Shaping a helical minibinder against a Bacteroidales cytidine deaminase

A protein surface that mixes exposed hydrocarbon with charged groups poses two chemical problems at once. A binder must cover the nonpolar parts closely while leaving the nearby charges either paired or in water. The site considered here, on a cytidine deaminase from Bacteroidales, is such a surface. All structures and outcomes below come from computation, and no binding has been measured.

The target sequence is: MKQKVIETIVNIYRFTELEPEIQVLITKAKEQTKNSYAPYSKFHVGAAVLLENGALFLGSNQENAAFPAGICAERVALSYANSEYPNEPVKAIAIAAYAQQEFSAQPVAPCGICRQSLLEVERRFQSPISIYLFGTEYIYHISSAEKLLPMAFSLDKNEA

The starting binder, 88 residues long, is: AADELMKEAAQLLSEQFDDLIKNNGDQEDIILVAKKYAKIVKKLGNEELLKKLEEILEQLKKRGVNEEVINEITDVVEEQKKKLAKAA

Modelled complex:
Amino acid sequence: MKQKVIETIVNIYRFTELEPEIQVLITKAKEQTKNSYAPYSKFHVGAAVLLENGALFLGSNQENAAFPAGICAERVALSYANSEYPNEPVKAIAIAAYAQQEFSAQPVAPCGICRQSLLEVERRFQSPISIYLFGTEYIYHISSAEKLLPMAFSLDKNEA
Amino acid sequence: AADELMKEAAQLLSEQFDDLIKNNGDQEDIILVAKKYAKIVKKLGNEELLKKLEEILEQLKKRGVNEEVINEITDVVEEQKKKLAKAA
């Protein structure tokens, strides 16, 4: 019997400890929760994507009565960024959640579809995406999408 | 795009600093925000940002912030004054 250990480090920051560009990113993500369409869950999510060239792209979740037709905030921002800059790596993403008339006290992580979507972009450019998750007291930071999706599905036979 | 991001960051830091002063916030946070603002001033170097950094420096002096921090930010102010005088 053998074991394989996979670890994910979560860095915990106060807002004032973050680099200024990340503070802007988080602020944009929080603002985007107001543009969310979430009549079914009442769970409003905003996302902000920062590209390596400094460009920002924003998104909010858009629910649908046919639930599979809905799209998460992260995928809105990622798809827009990749459509505008198809060859530019993603440097970072910030995510904030607003429900019951307040921002989430605990940082909210991406769903499985969004983790896979982030990982696809990360692997495409071979460039890790820093993930920042807003909480009212603390921000969680994960250094790459791979760390949120251990043993992820891949069709690539020679991925480096 | 990067200059625009830094200008937004400067505005955010300016608001954080003023709020920390108004609410008698933690001195370590005040110093941290002030140092981050000084970095942006060094990078962008415009007159408006320099004026705010001078105000920040005066506030740090009033609060009895240690001399090492005061000297660090003073050096940025003096360097930027020289750069703006040359450009005139």

Helix 1 of the binder lies across the target's P20, E21, Q23 and V24, while helix 2 runs beside target residues R14 to P20. Each variant is built from the running best, initially the starting design, and compared with it.

The first variant combines R63K in helix 3 with Q80V in helix 4. Neither original residue keeps contact with the target. Predicted binding is essentially unchanged, and the pair is not retained. The new side chains are equally uninvolved, which probably explains the indifference.

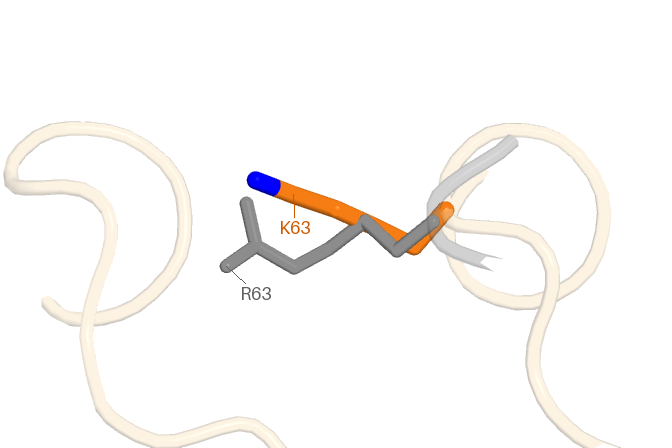
R63K is shown with the old side chain in gray and the new in orange; target residues, blue in these close-ups, are too distant to appear. In every panel, a dashed line is a polar contact in that particular model; the discussion ignores those that don't recur across predictions.

Next come L5I and A9S in helix 1, where L5 rests against the target's E21 and V24, and A9 against its P20. This variant is predicted to bind worse and is dropped. It cannot be placed reliably on the target. Isoleucine branches closer to the backbone than leucine, and serine brings a hydroxyl to a nonpolar contact, so either could spoil the fit.

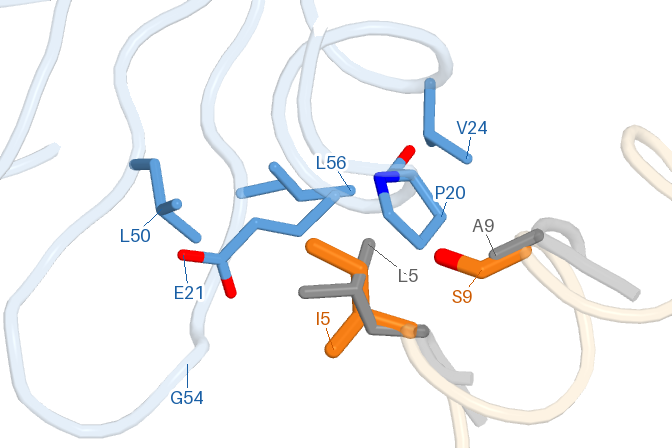
L5I and A9S are shown with target residues P20, E21, V24, L50, G54 and L56.

A1S alters a terminal residue that grazes the target's N53, G54 and A55, and K39E reverses a helix 2 charge with no lasting partner. Together they are predicted to boost binding and enter the running best. S1 only brushes target G54, and E39 has no steady contact. The binder's K36, however, exchanges hydrogen bonds to the backbone of target T16 and E17 for a salt bridge with target E19. That rearrangement may help, but neither substitution can be credited alone.

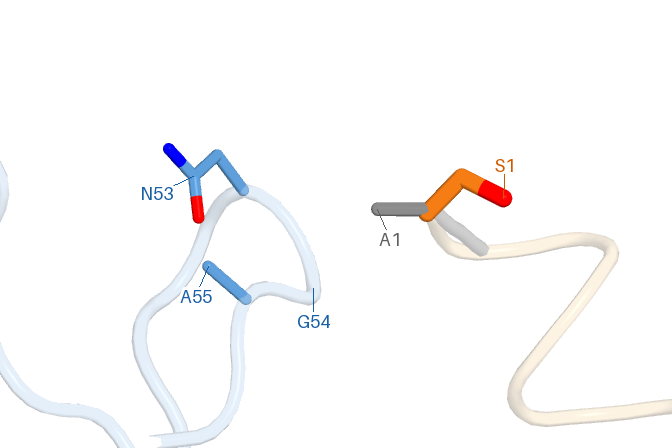
A1S is shown with target residues N53, G54 and A55.

I40V shortens a helix 2 side chain that lies against the target's P20. The change is predicted to be advantageous and is kept. Valine still meets the proline, and the binder's K36 now also rests on target L18. Removing one methylene plausibly lets the helix settle more comfortably beside the rigid ring.

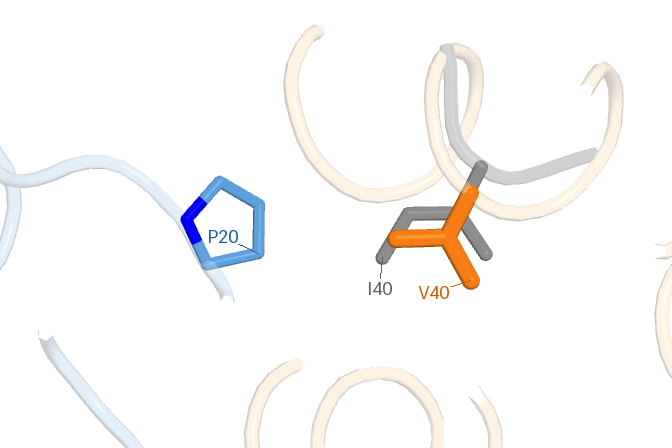
I40V is shown with target residue P20.

In the pair V33T and K42E, the valine leans on the target's T16, whereas the lysine has no regular partner. The variant is expected to be a stronger binder and becomes the running best. T33 only skims T16, and E42 stays out of the interface. The binder's K36 loses its packing against target E17 and L18, and its E28 approaches the like charge of E17. These contacts do not explain the gain.

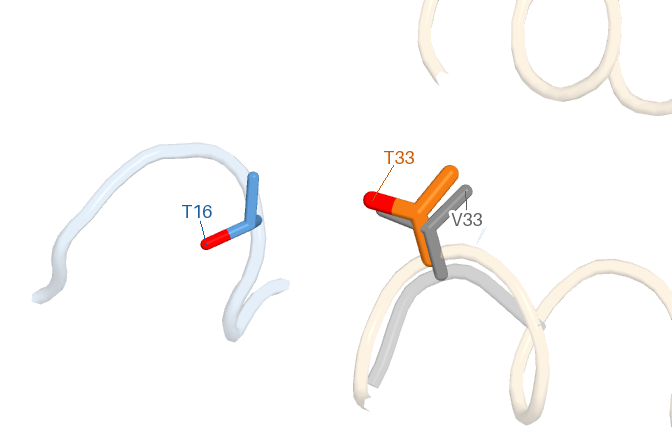
V33T is shown with target residue T16.

I73V trims a helix 4 residue that makes no sustained contact with the target. It is predicted to be tolerated, with no clear benefit, and is left behind. Valine likewise stays off the interface, and the lost methylene apparently matters little here.

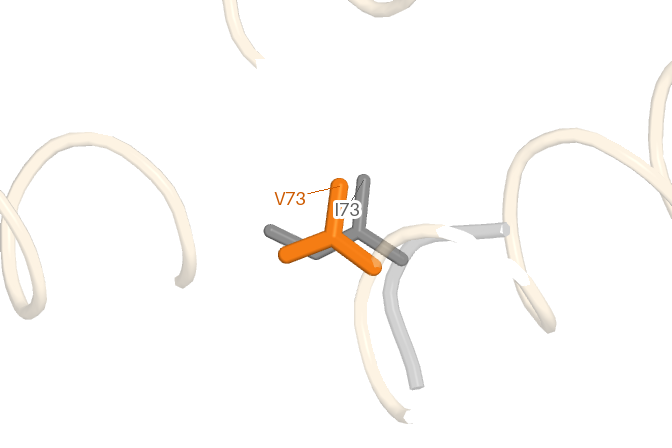
I73V is shown, with no target residue near enough to draw.

V40I returns isoleucine to the position where valine meets the target's P20. This single substitution is predicted to diminish binding sharply, so valine stays. Isoleucine still touches P20, and the binder's K36 regains packing on target E17. In helix 1, though, L5 loses target L56 and M6 loses target E21, contacts present in the running best. The extra bulk may shift the whole binder, consistent with the earlier comparison at this position.

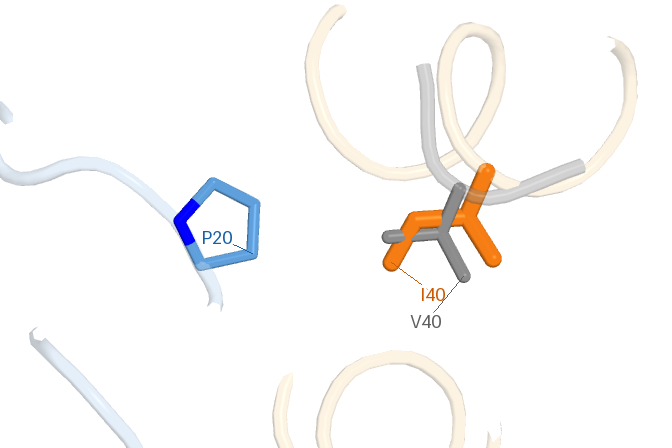
V40I is shown with target residue P20.

D29Q, L32H, T33Q and V40L remodel helix 2. D29 forms a salt bridge with the target's R14 and hydrogen-bonds to its T16. L32 covers target T16 and E17, T33 grazes T16, and V40 meets P20. The combination is predicted to bind far worse and is discarded. Q29 and H32 lose steady contact, while Q33 and L40 keep their predecessors' partners. The binder's Q16 moves from target F15 to T16, and the L5 and M6 contacts are lost again. Lost charge pairing, lost packing and added bulk at position 40 could all contribute.

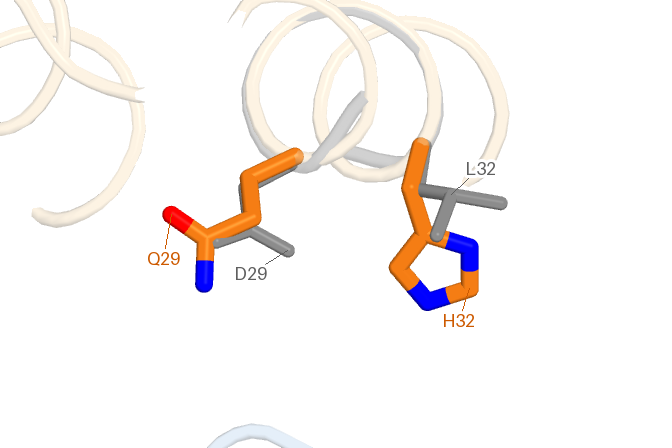
D29Q and L32H are shown with the old binder laid onto the new pose, and no target residue is close enough to draw.

L5V and K36I involve both interface helices. L5 nestles among the target's E21, V24 and L56, while K36 pairs with its E19 and lies along its P20. The pair is predicted to be severely damaging and is not kept. No dependable bound arrangement emerges. Valine has less reach than leucine and isoleucine cannot form a salt bridge, so each may remove an anchor.

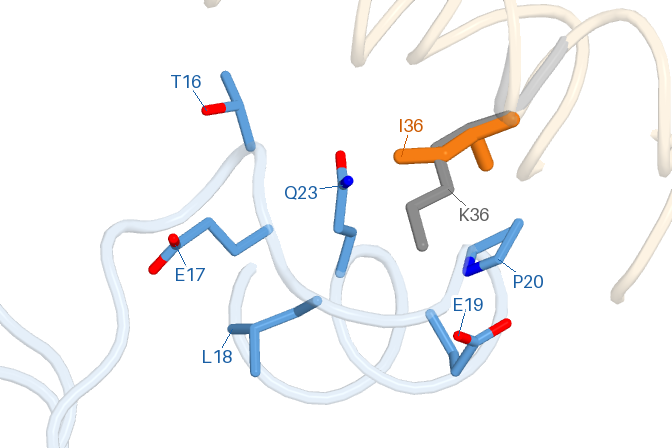
K36I is shown with the variant laid onto the earlier design's pose, beside target residues T16 through P20 and Q23.

L12M and L13A replace neighboring leucines, the first resting on the target's Q23 and V24 and the second on its P20. The variant is expected to be a much weaker binder, and both leucines remain. M12 actually reaches further, adding target F15 and T27, but A13 falls short of P20. Binder L5 and M6 again part from target L56 and E21. A gap beside the proline is a plausible cause, although methionine may share responsibility.

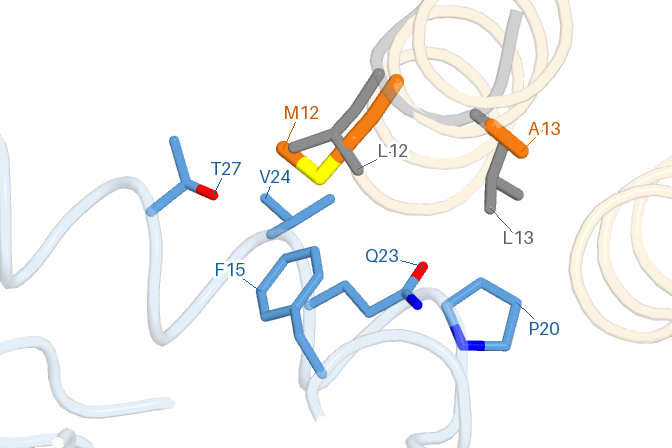
L12M and L13A are shown with target residues F15, P20, Q23, V24 and T27.

The next variant carries L32I, at the leucine covering target T16 and E17, and K36A, at the lysine engaging target E19 and P20. It is predicted to bind much worse and is set aside. I32 retains only E17, A36 scarcely reaches P20, and binder L5 leaves target L56. Alanine supplies neither lysine's charge nor its long hydrocarbon stem, which probably accounts for part of the loss.

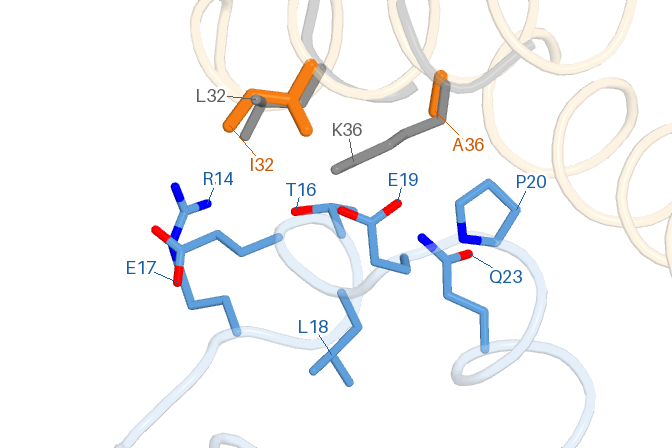
K36A and L32I are shown with target residues R14, T16 through P20, and Q23.

D29H and L32Q change the aspartate that engages target R14 and T16 and the leucine over target T16 and E17. They are predicted to diminish binding greatly and are not adopted. H29 preserves the hydrogen bond to T16 but not the salt bridge, and Q32 disengages. Binder K36 trades target E19 for backbone hydrogen bonds to E17 and L18, and binder Q16 leaves target F15. Hydrogen bonding appears not to compensate for the lost charge pairs and nonpolar cover.

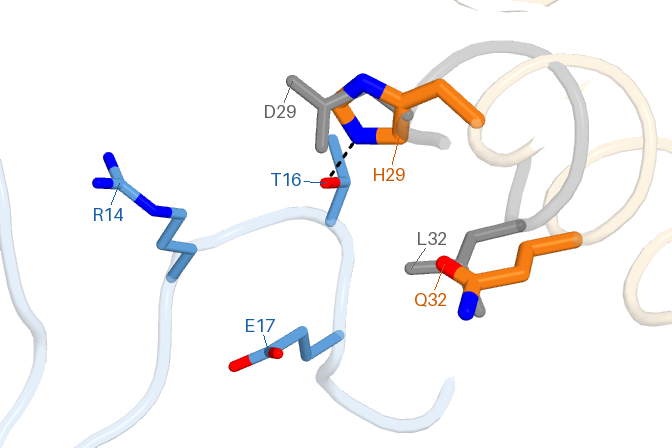
D29H and L32Q are shown with target residues R14, T16 and E17.

A2F, K35Q, K52R and D75K are scattered through the binder. A2 lightly touches the target's N53 and G54, and the others have no consistent partner. The set is predicted to bind better and joins the running best. F2 touches the same residues just as lightly, and the rest remain uninvolved, so the contacts leave this improvement unexplained.

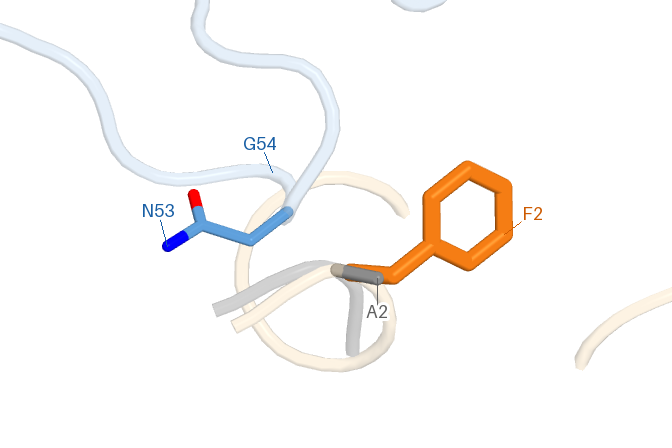
A2F is shown with target residues N53 and G54.

E28L replaces a binder glutamate that pairs with the target's R14 but sits near its acidic E17. The substitution is predicted to be neutral and is not carried forward. Leucine lies against R14 instead. New packing and relief of repulsion may roughly offset the lost salt bridge.

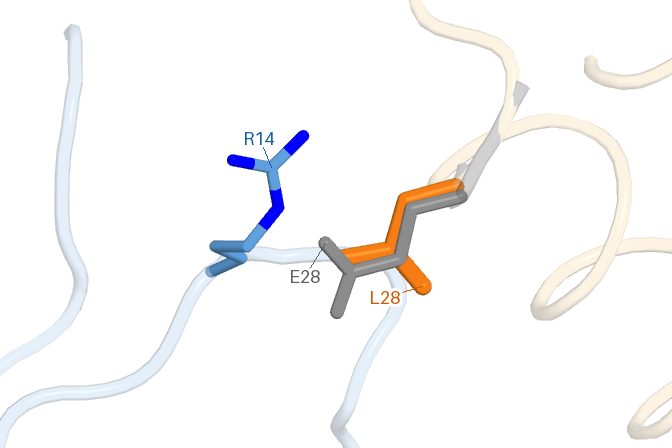
E28L is shown with target residue R14.

F2M and L13F change the phenylalanine grazing target N53 and G54 and the leucine against target P20. The pair is predicted to be highly damaging and is not retained. The binder no longer finds a well-defined position. An aromatic ring may be too bulky where alanine seemed too small, but both changes at position 13 came with a second substitution.

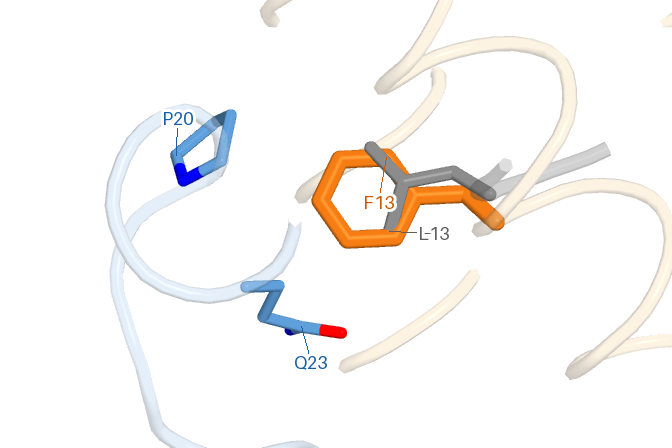
L13F is shown with target residues P20 and Q23.

The best design overall carries A1S, A2F, V33T, K35Q, K39E, I40V, K42E, K52R and D75K. It is predicted to bind far better than the starting design, with a confidently modelled interface.

Its sequence is: SFDELMKEAAQLLSEQFDDLIKNNGDQEDIILTAQKYAEVVEKLGNEELLKRLEEILEQLKKRGVNEEVINEITKVVEEQKKKLAKAA

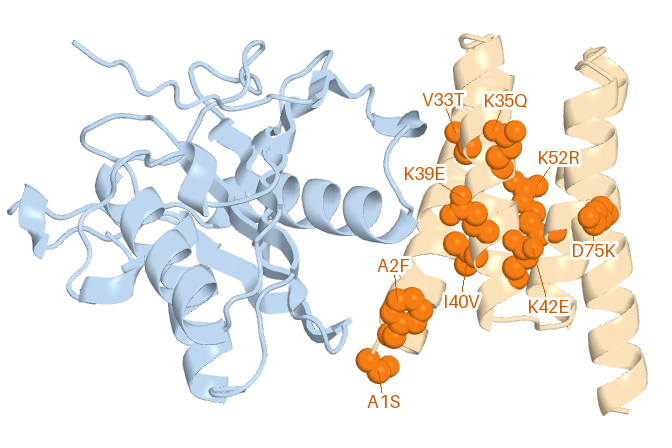
The final complex shows the target in pale blue and the binder in pale orange, with side chains that differ from the start as orange spheres.

For this target, the predictions favor a closely fitted nonpolar surface around its P20 and V24. Binder A9, L13, V40 and the stem of K36 surround the proline, while L5 and L12 cover the valine, with L5 also reaching target L56. The clearest preference, and the only gain traced to one substitution, is valine over isoleucine at position 40.

Around this patch, the predictions favor keeping binder D29 against target R14, K36 against target E19, and L32 over target T16 and E17. Binder E8 and Q16 add polar links to target K28 and Q23, though neither was varied. Binder position 28 accepts glutamate or leucine. The changes to avoid are extra bulk at position 40 and, on the less certain evidence of combined substitutions, β-branching at 5, a much smaller or larger residue at 13, polar residues at 9 or 32, and loss of charge at 29 or 36.